The target is a transcriptional repressor from Bifidobacteriaceae.

Target sequence: MAERKGNTTSPSNTSVGSSRTTAQKTAIHNQLRQTQDFISAQELHKQLQEQGIRIGLATVYRQLNALAASGHADTLRMGGEQLFRDCAERSPEHHHHLVCEQCGKTVDIEPPEEQWFTQVAQHHGFKVRTHVIEIFGICQECAQ

Starting binder sequence: NLTPEERREYRELLRMLRRLERIMDTLDEMMKMMLEIAGGNPELKEMILEAFSEMMEPLEDFQDYIQKRIEELEELRRRRRRRRRR

Computed backbone of the complex, before any changes:
């Protein structure tokens, strides 16, 4: 039952099959909500362990990617490391962030008007499905 | 109460689950050791996480299958116990 690519309706549906899996996903998601900033799987795993919640690091990583795939978490890459943040309050199609490269402080930013993205895409023969603007810098605290 | 066949299945599932979880714990500890060796190399750390995630995926799927069947048998046992008290 190693099913990662497109469950082709086989009788075995493995997306959510047990209370254990649901409890693990819930614990990871709740911890992610409490963090508010972008965080790595390793740091989230450390936080869970400090709270006495025993979930393996590989499982944390897999569940974070599942949350991102279902639109319940944002993900971005900074310095070669994948980071995650809860995004239940925002549309998954419009994610725009200002991120500190040193501490991970994240601010949601307002995008340019939607019309600009549409016009640029149309000029090149594309239809906009979603867009992400990520700005990386150094926050005031990290700069001094 | 479970039938003799159901009780045998239940015990076998619990045994398989314990063995599987030991394997998964060992792999997770190996991954942590490799991440420590990778030190401050984020690209190598991500490669390690991805490799172990791929190994864990089928194990986690099997764990879910076993756990789901265990839960079904426990629910069945619980429902049959309530009926017998009546």
């Amino acid at each position: 039952m190693a099913e990662r690519k497109g469950n082709t309706t086989s009788p075995s549906n493995t997306s959510v099959g047990s209370s254990r899996t649901t409890a693990q996903k819930t614990a990871i998601h709740n911890q992610l909500r409490q963090t508010q900033d972008f965080i790595s799987a390793q740091e989230l795993h450390k936080q869970l362990q400090e709270q006495g919640i025993r979930i393996g690091l590989a499982t944390v990583y897999r569940q974070l990617n599942a949350l991102a795939a279902s639109g319940h978490a944002d993900t971005l890459r900074m310095g070669g490391e994948q980071l995650f943040r809860d995004c239940a309050e925002r549309s998954p199609e419009h994610h725009h962030h200002l991120v500190c490269e040193q501490c991970g402080k994240t601010v949601d930013i307002e995008p340019p008007e939607e019309q600009w993205f549409t016009q640029v895409a149309q000029h090149h023969g594309f239809k906009v499905r979603t867009h992400v603007i990520e700005i990386f810098g150094i926050c005031q605290e990290c700069a001094q | 109460n479970l039938t003799p066949e159901e009780r045998r299945e239940y015990r076998e599932l619990l045994r398989m689950l314990r063995r599987l979880e030991r394997i998964m714990d060992t792999l997770d500890e190996m991954m942590k050791m490799m991440l420590e060796i990778a030190g401050g190399n984020p690209e190598l750390k991500e490669m390690i996480l991805e490799a172990f995630s791929e190994m864990m995926e089928p194990l986690e799927d099997f764990q879910d299958y076993i756990q789901k069947r265990i839960e079904e048998l426990e629910e069945l046992r619980r429902r049959r116990r309530r009926r017998r008290r009546r």

All structures and binding effects described here are model predictions, and experiments might show otherwise.

## Position 35

Substituting L to N at position 35 may make the binder less potent than the starting sequence. L35, in the binder's first helix, packs against target Q42, whereas the N35 design yields no reliable binding pose. The loss of a nonpolar surface is a plausible cause, and the substitution is discarded.

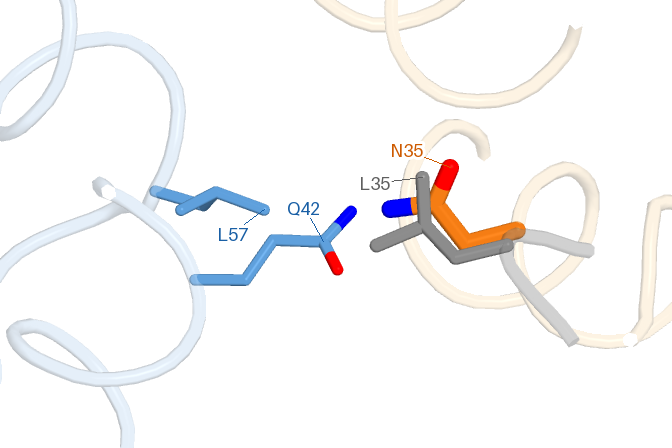
L to N at position 35 near target Q42 and L57, with the old side chain in gray, the new one in orange and target residues in blue. Each close-up shows one of several predicted models, with close polar atoms joined by dashes; a bond that most other predictions lack is treated as absent in the text.

## Position 53

With S to W at position 53, predicted binding is diminished. S53, in the second helix, lies against target Y61. With W, the complex cannot be modelled with confidence, perhaps because the large ring system does not fit. The starting sequence remains the parent.

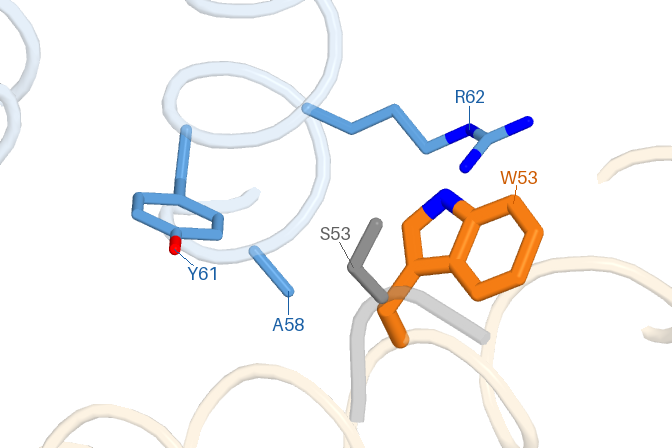
S to W at position 53, with target A58, Y61 and R62.

## Position 28

Under D to E at position 28, the interface is expected to become stronger. Both residues pack from the first helix against target G56 and L57 and hydrogen-bond to the backbone of L57 and A58. Elsewhere, binder E46 gains a hydrogen bond to target Y61 and binder K68 meets target S18, while binder D64 stops packing on target T21. The longer side chain may let the binder settle differently. This design becomes the parent sequence.

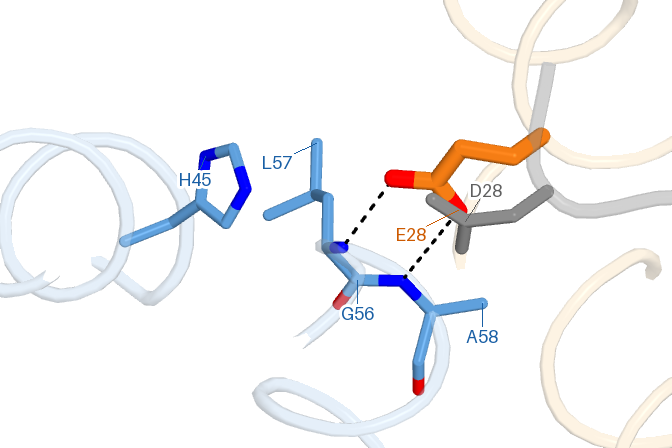
D to E at position 28, with target H45, G56, L57 and A58.

## Position 46

The substitution E to Q at position 46 appears beneficial to predicted binding. Binder Q46 retains hydrogen bonds to target Y61 and the backbone of target Q82. It no longer packs on Y61 but adds a bond to the Q82 side chain, possibly because an amide can donate as well as accept. Binder E60 also gains packing against target R62, and Q46 is carried forward.

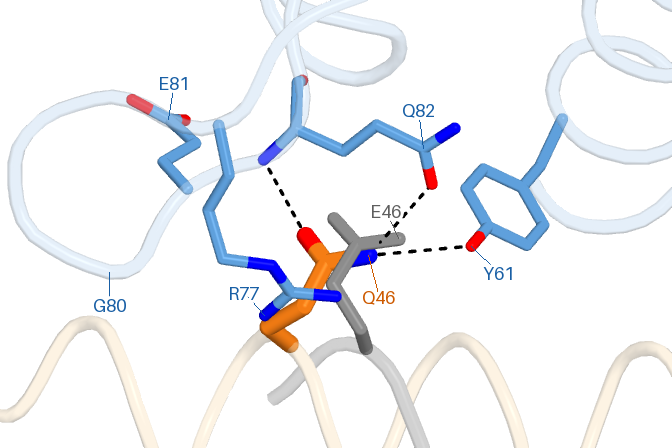
E to Q at position 46, with target Y61, R77, G80, E81 and Q82.

## Positions 49 and 53

Together, L to I at position 49 and S to A at position 53 may render the binder more potent than the parent sequence. Binder I49 keeps target L57 and Y61 and also reaches Q42, while binder A53 adds target R62 to its contact with Y61. Broader packing may outweigh a lost salt bridge between binder D61 and target R62. Neither substitution can be credited alone, and both are retained.

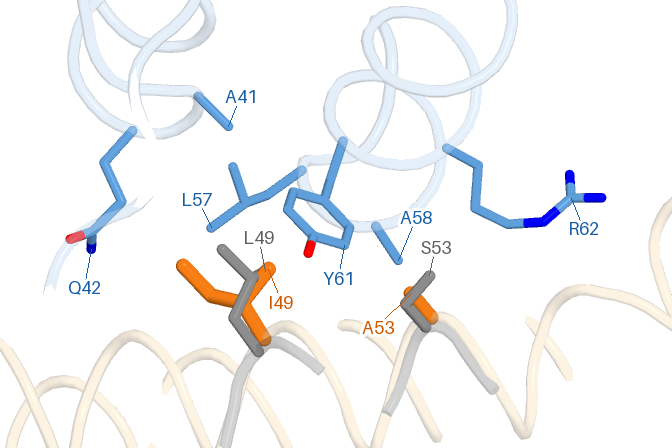
L to I at position 49 and S to A at position 53, with target A41, Q42, L57, A58, Y61 and R62.

## Position 63

In the design with Q to E at position 63, predicted binding is essentially preserved. Either residue only grazes target R20, so the added negative charge seems to gain little from the arginine. The parent sequence keeps Q63.

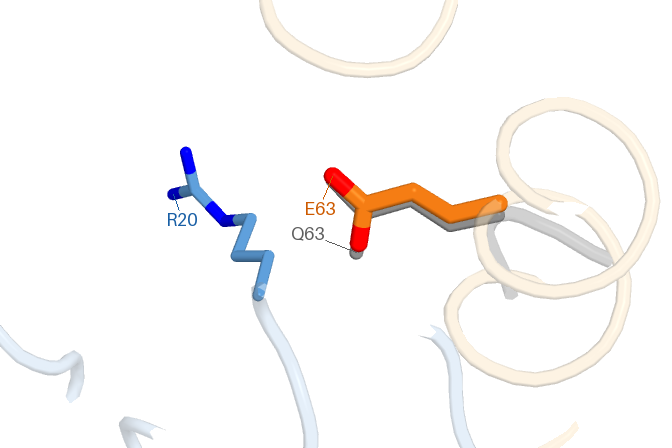
Q to E at position 63, with target R20.

## Position 64

With D to W at position 64, the modelled interface weakens. Binder D64 hydrogen-bonds to target S18 and T21, whereas W64 finds no lasting contact. Binder Q67 also leaves target R20, and binder E71 loses its bonds to target S19. A new bond from binder E50 to target Y61 apparently cannot compensate, and D64 stays.

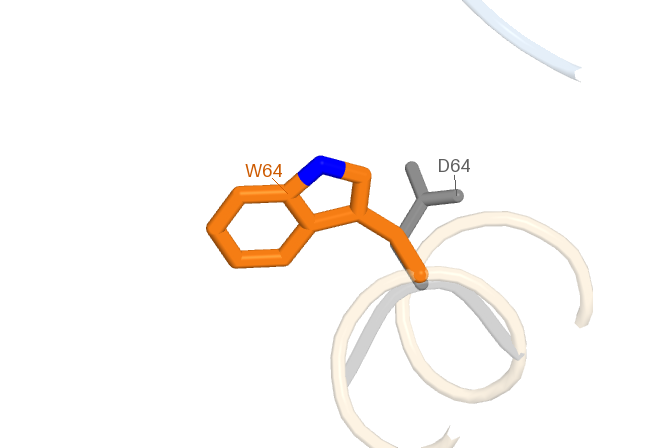
D to W at position 64, with the old binder superimposed on the new pose and no target residue near enough to draw.

## Position 60

E to I at position 60 appears inconsequential for predicted binding. Binder I60 still packs on target T59 and R62 but cannot form the glutamate's hydrogen bond to T59 or salt bridge to R62. Binder A53 and E57 also lose contact with R62. Compensation may come from binder D61, which now pairs with R62, and binder E28, which bonds to the target A58 backbone. The parent sequence is unchanged.

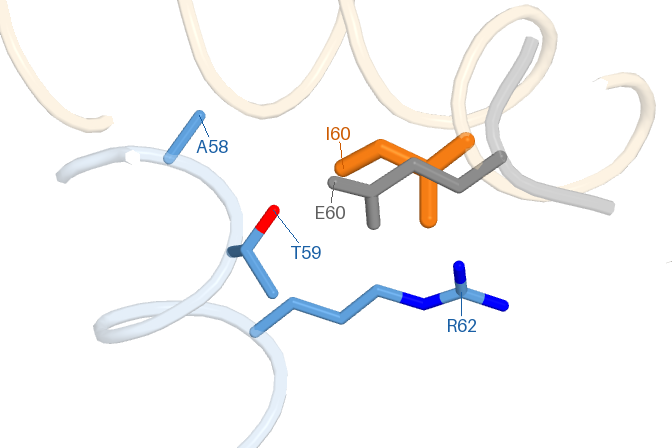
E to I at position 60, with target A58, T59 and R62.

## Position 61

Changing D to E at position 61 may leave the binder about as potent as the parent sequence. Binder D61 only brushes target R62, and E61 is similarly marginal near target P11. Binder Q67 loses target R20 and binder E71 loses the target S19 backbone, without evident cost. The substitution is not adopted.

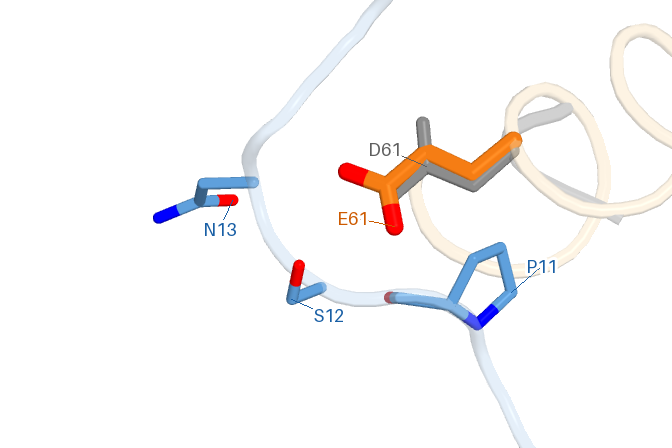
D to E at position 61, with the old binder superimposed on the new pose, beside target P11, S12 and N13.

## Position 49

For I to T at position 49, computed binding is diminished. Binder I49 spans target Q42, L57 and Y61, but the smaller, more polar threonine touches only Y61. Although binder D61 regains its salt bridge to target R62, the lost packing seems to matter more. I49 is kept.

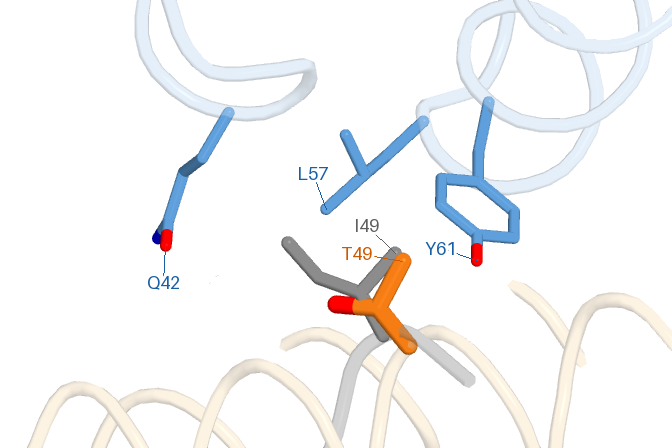
I to T at position 49, with target Q42, L57 and Y61.

## Position 64

Under D to R at position 64, the interface is predicted to become weaker. Binder R64 rests against target T21 without the aspartate's hydrogen bonds and brings positive charge close to target R62. The pose shifts, and binder Q67 and E71 again lose their contacts with target R20 and S19. Since uncharged W also fares worse, the missing bonds and added bulk may matter more than repulsion. D64 remains.

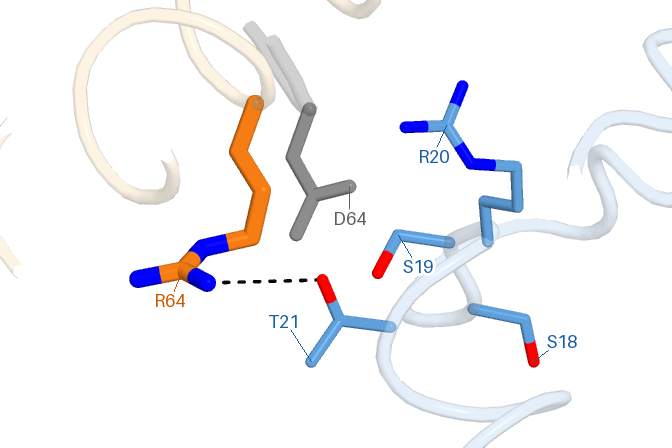
D to R at position 64, with target S18, S19, R20 and T21.

## Position 43

E to R at position 43 appears to make little difference to modelled binding. Both side chains pack against G80 in a target loop, suggesting that this contact is indifferent to charge. The parent sequence retains E43.

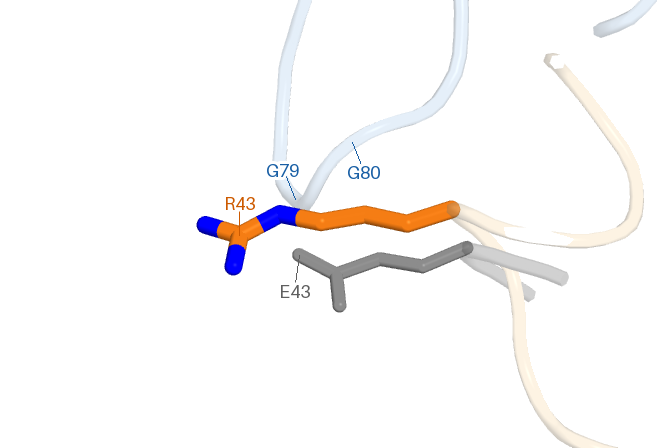
E to R at position 43, with target G79 and G80.

## Position 56

Substituting M to I at position 56 may make the binder more potent than the parent sequence. Binder M56 packs on target A58, while I56 contacts both A58 and R62. The branched, less flexible side chain may fit this helical surface better, even though binder E60 stops packing on R62 and binder Q67 leaves target R20. This design becomes the parent sequence.

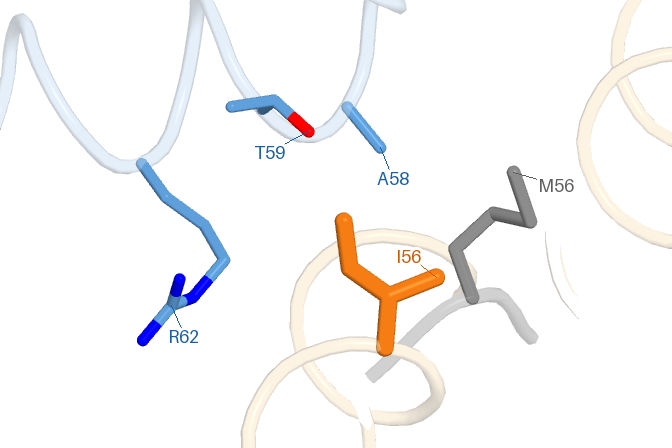
M to I at position 56, with target A58, T59 and R62.

## Position 60

With E to V at position 60, predicted binding is reduced. Binder V60 packs on target R62 but forfeits the salt bridge and all contact with target T59, and binder K68 leaves target S18. Isoleucine, tolerated in an earlier parent, also lacks the polar bonds but still reaches T59, which may explain the difference. E60 is retained.

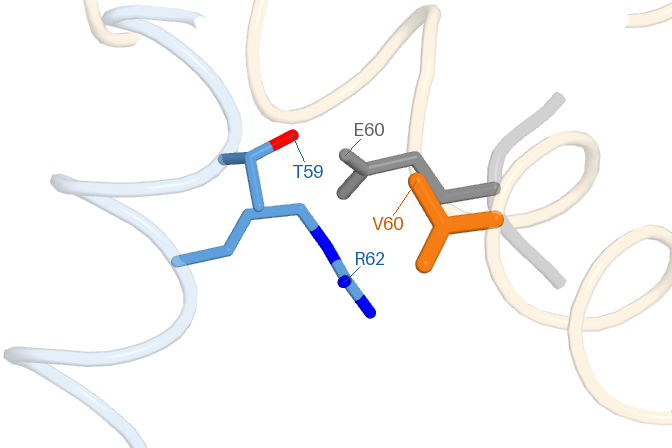
E to V at position 60, with target T59 and R62.

## Position 53

Under A to V at position 53, the interface is expected to become much weaker. Binder V53 keeps target Y61 but trades R62 for A58. Binder I56 also loses target R62, although binder D61 forms a salt bridge with it. Together with the tryptophan result, this suggests a site too tight for larger side chains. A53 stays.

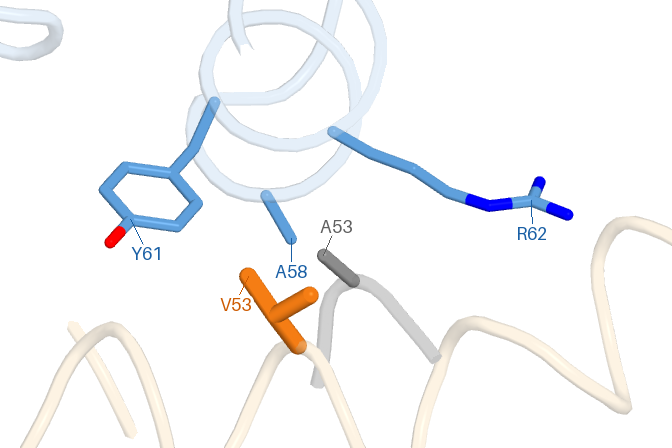
A to V at position 53, with target A58, Y61 and R62.

## Position 6

E to S at position 6 appears neutral for predicted binding. Neither residue, early in the binder's first helix, makes a sustained contact with the target, and the parent sequence is kept.

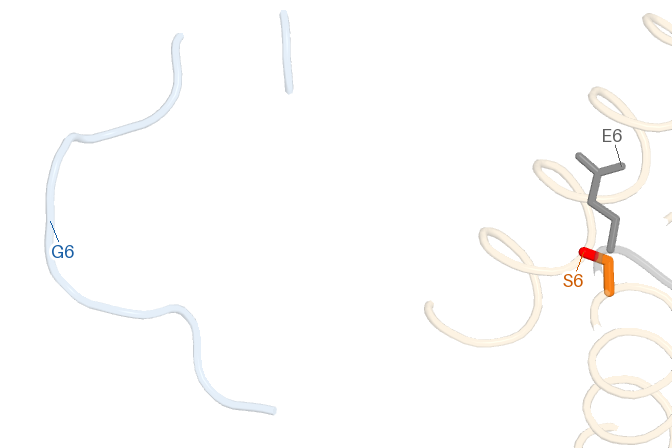
E to S at position 6, with target G6.

## The final design and the target's preferences

The best design carries E28, Q46, I49, A53 and I56. It is predicted to bind far better than the starting sequence, with a confidently modelled interface.

Final binder sequence: NLTPEERREYRELLRMLRRLERIMDTLEEMMKMMLEIAGGNPELKQMIIEAFAEMIEPLEDFQDYIQKRIEELEELRRRRRRRRRR

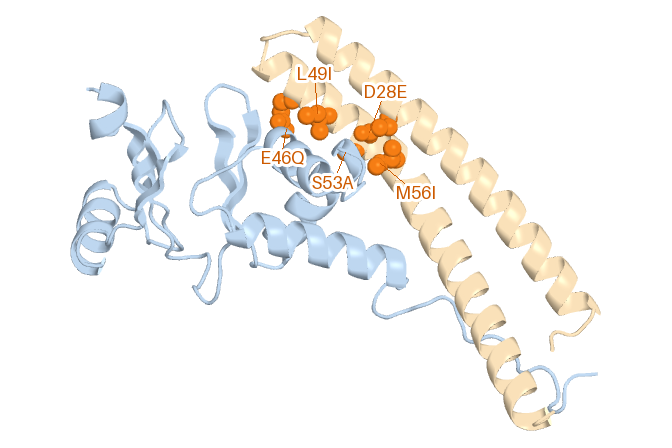
The final complex, with the target in pale blue, the binder in pale orange and side chains that differ from the start as orange spheres.

The predictions favor close nonpolar packing against target L57, A58, Y61 and R62, supplied by binder M31, I49, A53 and I56. Isoleucine suits positions 49 and 56, whereas position 53 calls for a very small residue.

Around this core, the predictions favor particular polar groups on the binder: glutamate at 28 against the target L57 backbone, glutamine at 46 for target Y61 and Q82, and aspartate at 64 for target S18 and T21. Position 60 does best with a side chain that reaches both target T59 and R62, as glutamate and isoleucine do. Binder positions 6, 43, 61 and 63 tolerate the substitutions tried.

The changes to avoid, on these predictions, are smaller polar residues at 35 and 49, valine or tryptophan at 53, valine at 60, and bulky replacements for the aspartate at 64.